# Nanobody mutations against UPF0102 protein VR68_01980

Target, the bacterial UPF0102 protein VR68_01980: MYLTRERISLGRAGEEYAAKYLQKRGFRIVERNFRCKLGELDIVARDGPFLVFTEVRSMTGKAFGSPQESITDKKKKKLRQVAQFYAKFRNVGDTPMRFDVVAITADSGGNVIKLDHIVNAL

Starting nanobody, numbered sequentially along the chain: EVQLVESGGGLVQPGGSLRLSCTASGMISNIAAMGWYRQAPGNQRELAATISSGGYEIYADSVKGRFTISRDKNTVYLQMNSLKPEDTAVYYCHLILKISPFGYSEYWGQGTQVTVSS

All structures and binding effects described here were computed, and none was measured in an experiment.

## 1. F102E

F102E in CDR3 was predicted to weaken binding relative to the starting design, which remained the parent. Binder F102 had packed against target R80, A83 and Q84 in a helix and M97 and F99 in a strand. Glutamate reached only R80, forming a salt bridge. That charge pair and new contacts elsewhere apparently could not repay the loss of a ring in a largely nonpolar site.

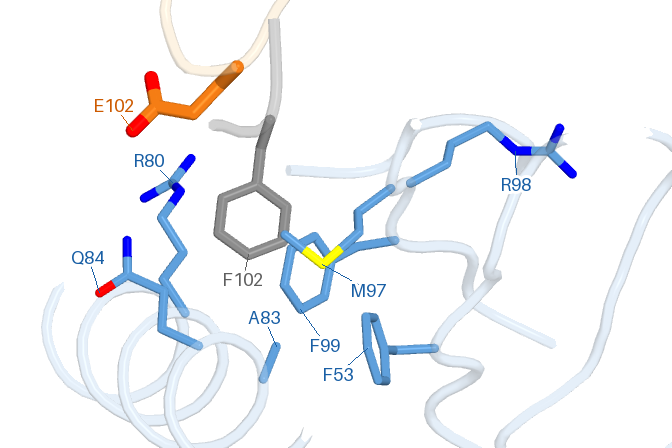
F102E near target R80, A83, Q84, M97 and F99, with the old side chain gray, the new one orange and target residues blue. Dashes in these pictures mark polar contacts in a single prediction; the description keeps to bonds found in a majority of the models.

## 2. A33L

A33L in CDR1 came out far behind the parent in the prediction and was dropped. Binder A33 had rested against target P49, whereas the leucine variant could not be placed reliably on the target. The space beside this loop proline may be too tight for a larger side chain.

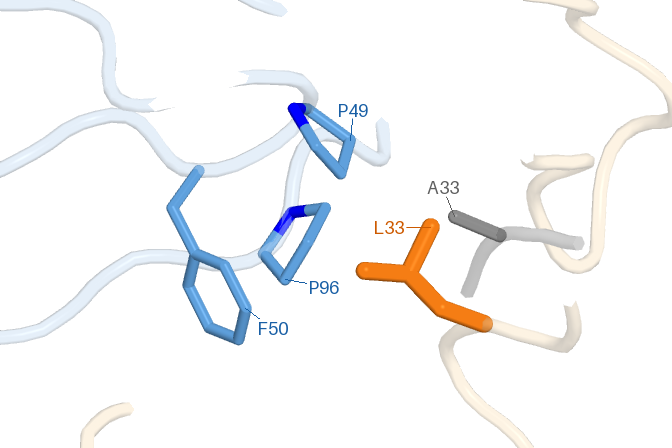
A33L with target P49, F50 and P96.

## 3. Y104R/E106R

The CDR3 pair Y104R/E106R was expected to hurt binding severely and was discarded. Both original residues had packed against target F50, and the variant had no dependable binding mode. Two arginines may suit this aromatic surface poorly, especially near target R98, but their effects could not be separated.

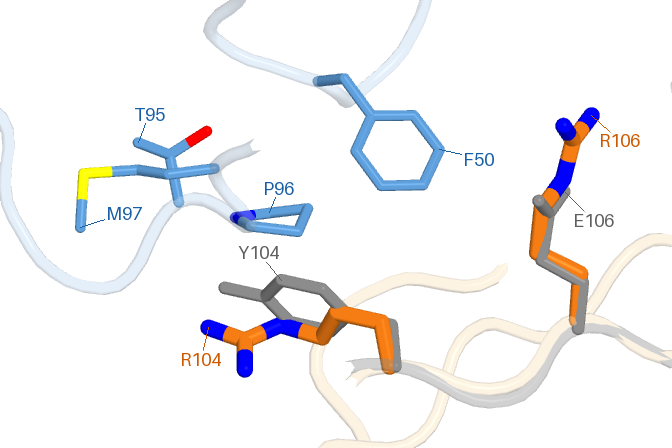
Y104R/E106R laid onto the parent's pose, with target F50, T95, P96 and M97.

## 4. S53G/Y104I

With S53G/Y104I, predicted binding weakened sharply, so the parent stayed. Binder S53 in CDR2 had only grazed target D94, while Y104 had lain against target F50. The modelled placement of the variant was uncertain. Loss of the ring or a more flexible CDR2 could have contributed, and this round did not distinguish them.

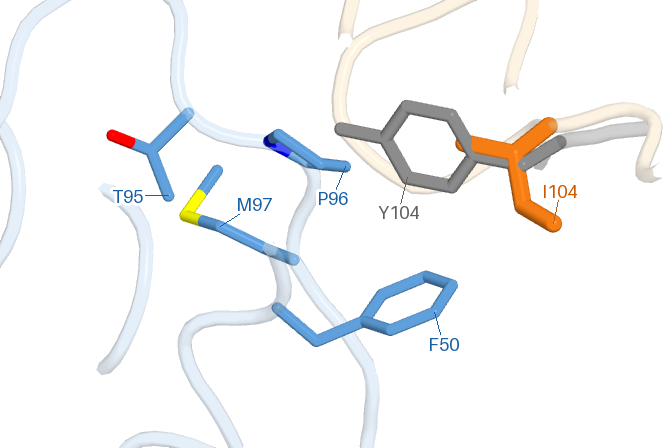
Y104I with target F50, T95, P96 and M97.

## 5. T50K

T50K in CDR2 fell behind in the prediction and was not kept. Binder T50 had packed against target P49. The lysine variant adopted a different pose, in which K50 lay against target F89 and hydrogen-bonded to its backbone. A long, charged side chain probably fitted poorly in the original arrangement.

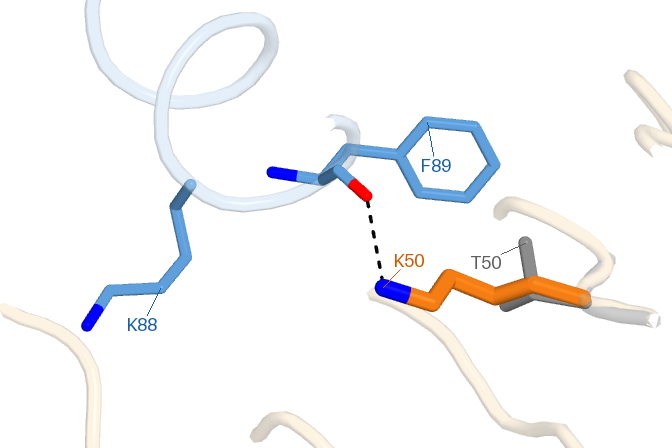
T50K with target K88 and F89, the old binder laid onto the new pose.

## 6. F102N

The prediction placed F102N behind the parent, which was retained. Asparagine touched and hydrogen-bonded to target R80 but gave up the ring's other contacts. Binder S52 gained a hydrogen bond to the target D94 backbone and binder I58 met target R46, while binder I96 lost target P96. As with glutamate, a polar interaction seemed a poor exchange for broad packing.

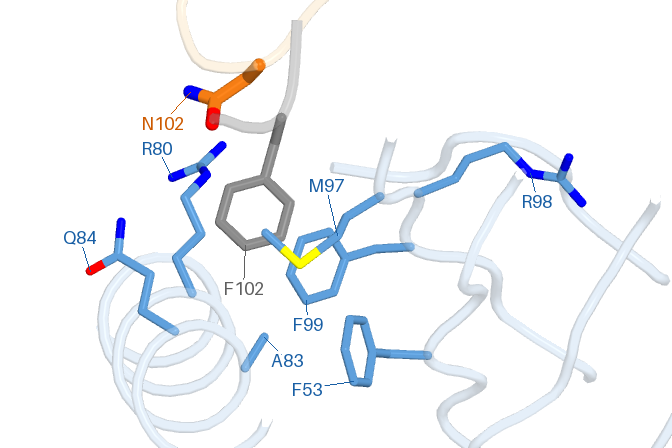
F102N with target R80, A83, Q84, M97 and F99.

## 7. S53R

S53R left predicted binding essentially unchanged and was not adopted. Where binder S53 had brushed target D94, arginine packed against it and formed a salt bridge. Such a pair may yield little if it is exposed, because water competes for both charges and the long side chain loses freedom.

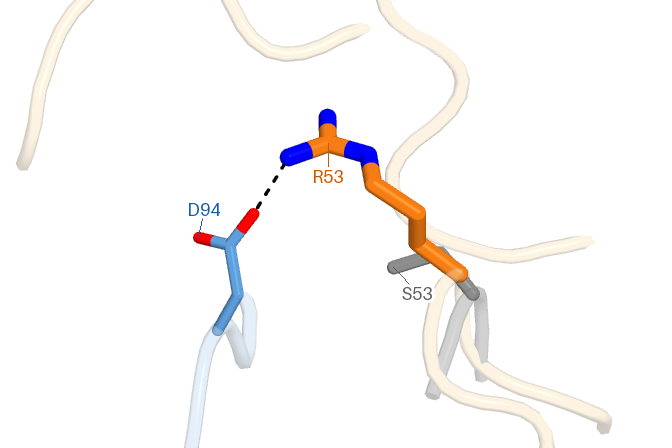
S53R with target D94.

## 8. Y104W

Y104W came out level with the parent in the prediction, and tyrosine stayed. Tryptophan kept target F50, added packing on target P96 and R98, and hydrogen-bonded to the target M97 backbone. Binder K98 and P101 also reached target D94 and Q84, respectively, but binder E106 lost target F50. The gains may have been offset by the cost of accommodating the larger ring.

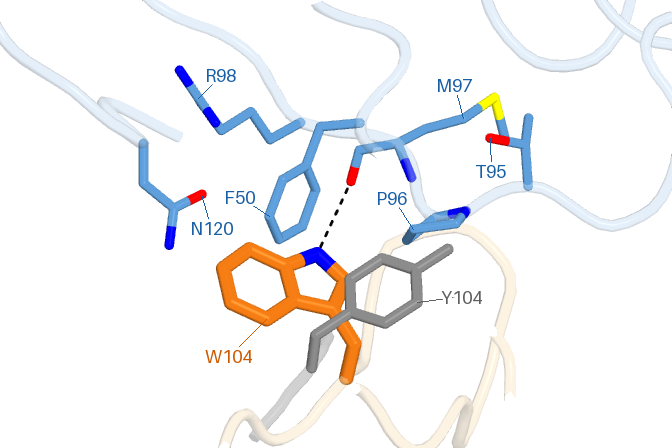
Y104W with target F50, P96, M97 and R98.

## 9. Y104V

Y104V was expected to hurt binding and was set aside. Valine still touched target F50, but binder A33 lost its contact with target P49. Given the results with tyrosine and tryptophan, a flat ring appeared to support this interface better than a short, branched side chain.

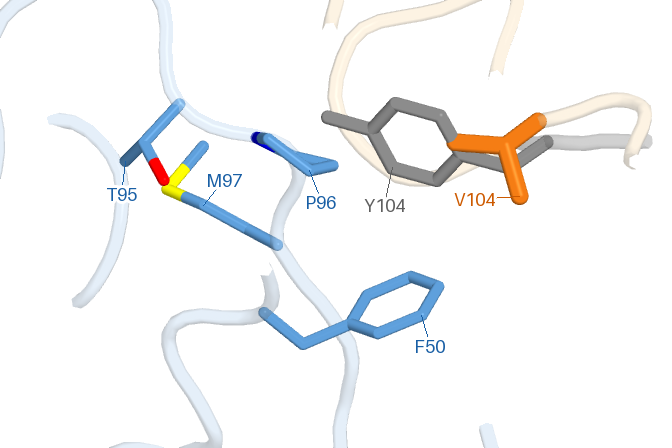
Y104V with target F50, T95, P96 and M97.

## 10. G54L

G54L in CDR2 neither helped nor hurt appreciably in the prediction, so the parent was unchanged. Binder G54 had made no persistent contact, and leucine only skimmed target D94. An acidic loop residue presumably offered little nonpolar surface for it to cover.

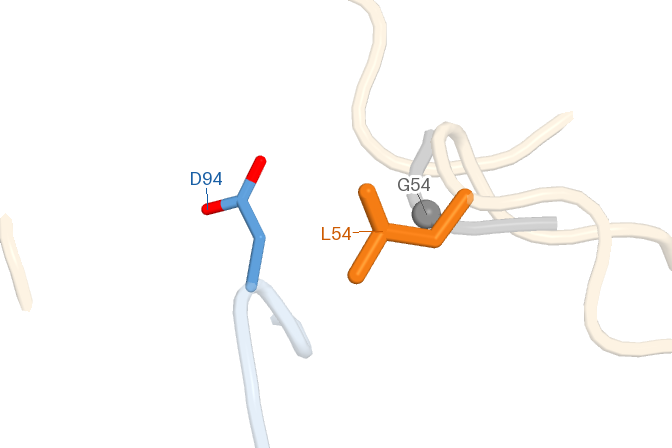
G54L with target D94.

## 11. F102S

F102S was predicted to weaken binding and was not carried forward. Serine scarcely reached target R80 and left the rest of the phenylalanine site unfilled. The neighboring contacts shifted much as they had with asparagine, and binder H94 also met target P49. These results together suggested that position 102 needed nonpolar bulk.

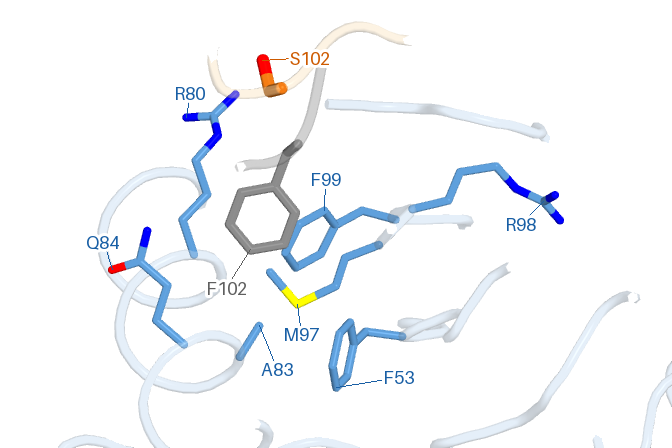
F102S with target R80, A83, Q84, M97 and F99.

## 12. Y104H

Y104H came out ahead in the prediction and became the parent. Histidine preserved the packing on target F50 and added target R98, both strand residues. Tryptophan had also reached R98 without a net benefit, so that contact alone did not explain the gain. The smaller ring may have fitted more easily, as it did not cost binder E106 its contact.

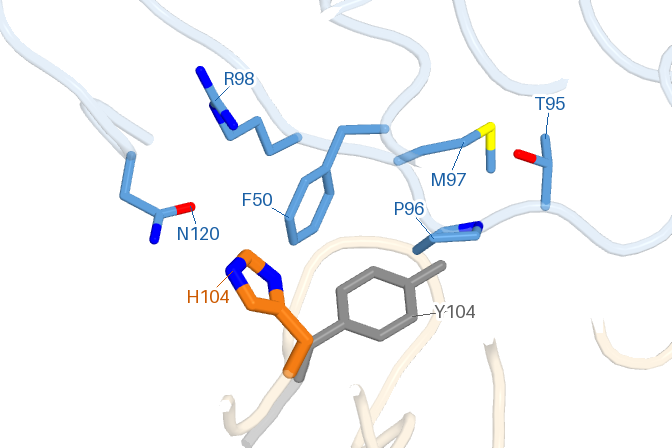
Y104H with target F50, P96, M97 and R98.

## 13. S53A

S53A made no clear difference to predicted binding and was not retained. In the new parent, binder S53 hydrogen-bonded to target D94, whereas alanine made only glancing contact. The serine hydroxyl therefore seemed to contribute little.

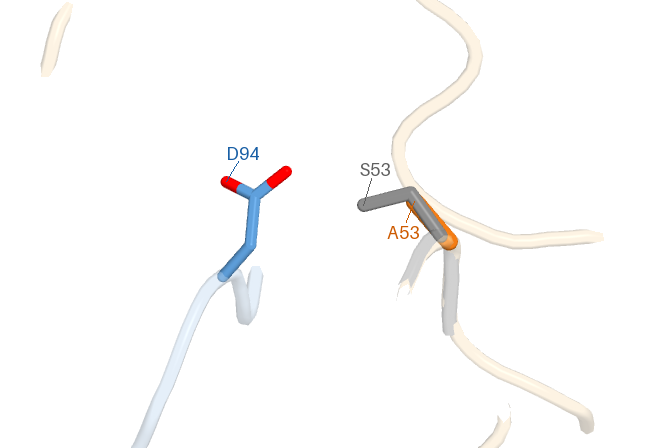
S53A with target D94.

## 14. S53K

The prediction put S53K on a par with the parent, which stayed in place. Lysine exchanged the serine's hydrogen bond for packing against target D94. As with arginine, a positive charge beside this aspartate brought no evident advantage.

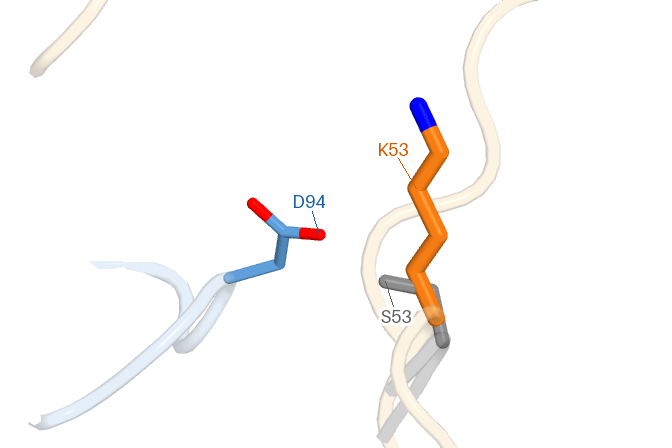
S53K with target D94.

## 15. T50R

T50R was predicted to weaken binding greatly and was rejected. The parent had held binder T50 against target P49, but no trustworthy pose emerged with arginine. Taken with T50K, this suggested that the site beside the proline could not accommodate a long, positively charged side chain.

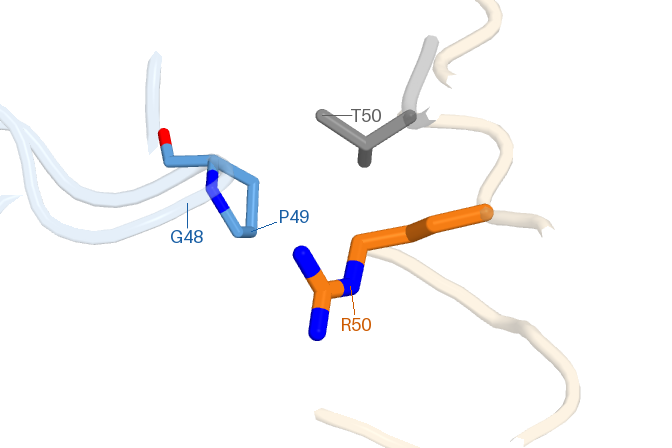
T50R with target G48 and P49.

## 16. Y56F/I96V

Y56F/I96V was expected to help binding, and both mutations entered the parent. In CDR2, binder Y56 had grazed target R46, while F56 made no lasting contact. In CDR3, binder V96 kept target F50 and P96 but gave up the isoleucine's contact with P49. Binder H94 now packed on that proline, and framework L47 reached target G48. The shorter side chain may have let the surfaces settle together, although neither mutation was tested alone.

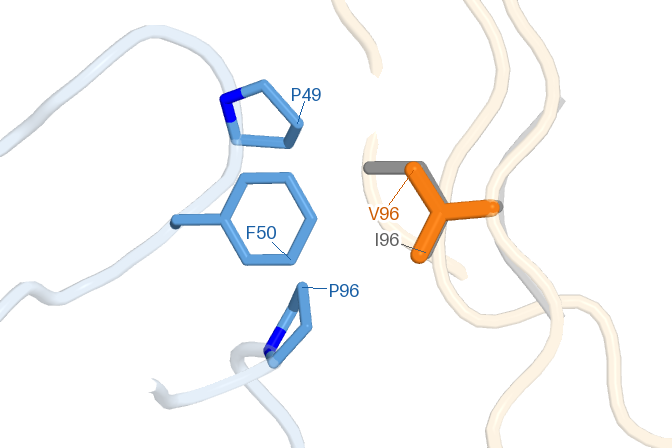
I96V with target P49, F50 and P96.

## 17. S52T

S52T in CDR2 was predicted to strengthen binding and was carried forward. Binder S52 had lacked a stable contact. Threonine packed against target P49 and T95 and hydrogen-bonded to the target D94 backbone, and binder G54 gained a backbone-to-backbone hydrogen bond with D94. The added methyl group probably filled a small gap and helped position CDR2 against the target loop.

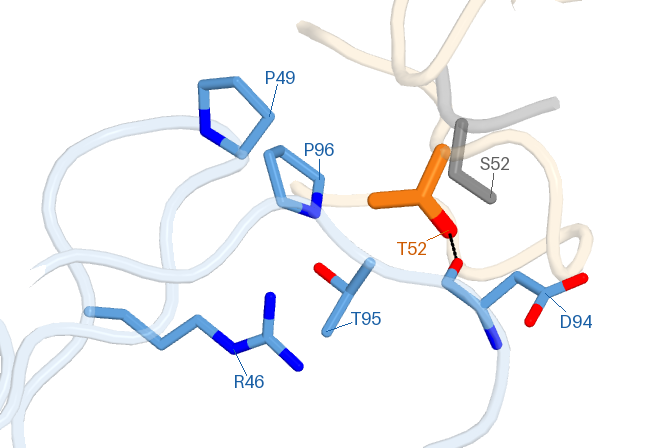
S52T with target P49, D94, T95 and P96.

## 18. S53A/G54L

S53A/G54L came out behind the parent in the prediction and was dropped. Binder A53 lost the serine's faint contact with target D94, and binder L54 packed on target G93 in place of the glycine's backbone hydrogen bond. Binder T52 lost both target P49 and its hydrogen bond to D94, while binder K98 gained a salt bridge with D94.

Each mutation had been neutral alone in an earlier parent. Glycine may have become important once CDR2 lay against the target backbone, though an effect of the combination could not be excluded.

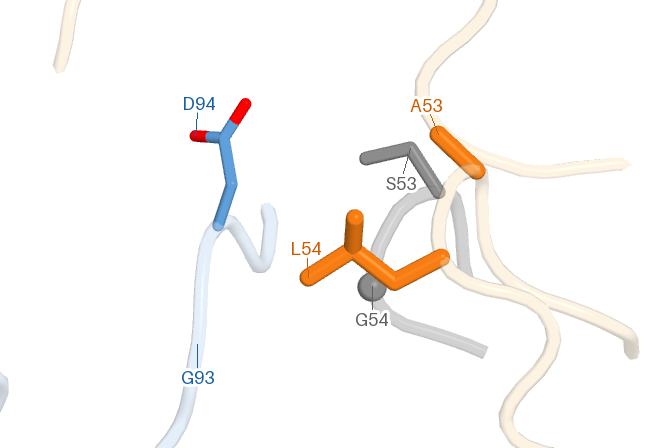
S53A/G54L with target G93 and D94.

## Final design and what the predictions favor

The best design was the parent from round 17, carrying S52T/Y56F/I96V/Y104H. It came out far ahead of the starting nanobody in the prediction, with a confidently modelled interface.

Final sequence: EVQLVESGGGLVQPGGSLRLSCTASGMISNIAAMGWYRQAPGNQRELAATITSGGFEIYADSVKGRFTISRDKNTVYLQMNSLKPEDTAVYYCHLVLKISPFGHSEYWGQGTQVTVSS

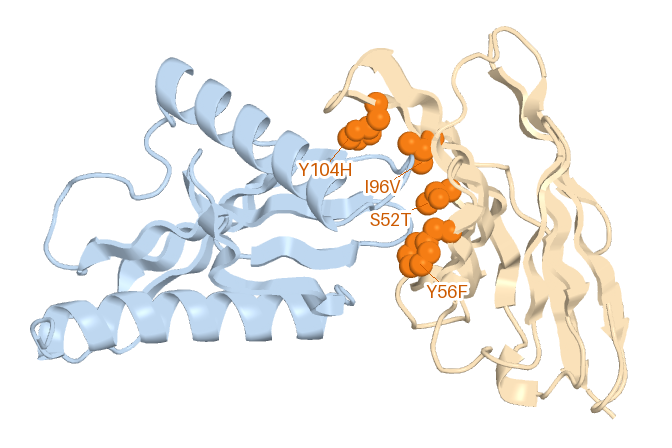
The final complex, with the target pale blue, the binder pale orange and side chains that differ from the start as orange spheres.

The predictions favored a large nonpolar ring at binder position 102, where phenylalanine packed against target F53, R80, A83, Q84, M97 and F99. They also favored a compact ring at binder position 104, with histidine against target F50 and R98 and binder E106 alongside on F50.

Around target G48, P49, F50 and P96, the modelled interface relied on compact side chains at binder A32, A33, T50 and V96, supported by binder L47 and H94. Binder F56 packed on target R46 in the final model, but its contribution was not separated from that of V96. At target D94, the favored arrangement used backbone hydrogen bonds from binder T52 and G54, while positive side chains at binder position 53 added no clear benefit.

For the binder, the predictions argued against polar or charged replacements at position 102, leucine at 33, long basic residues at 50, valine at 104 and paired arginines at 104 and 106. Once T52 was in place, they also favored leaving S53 and G54 intact.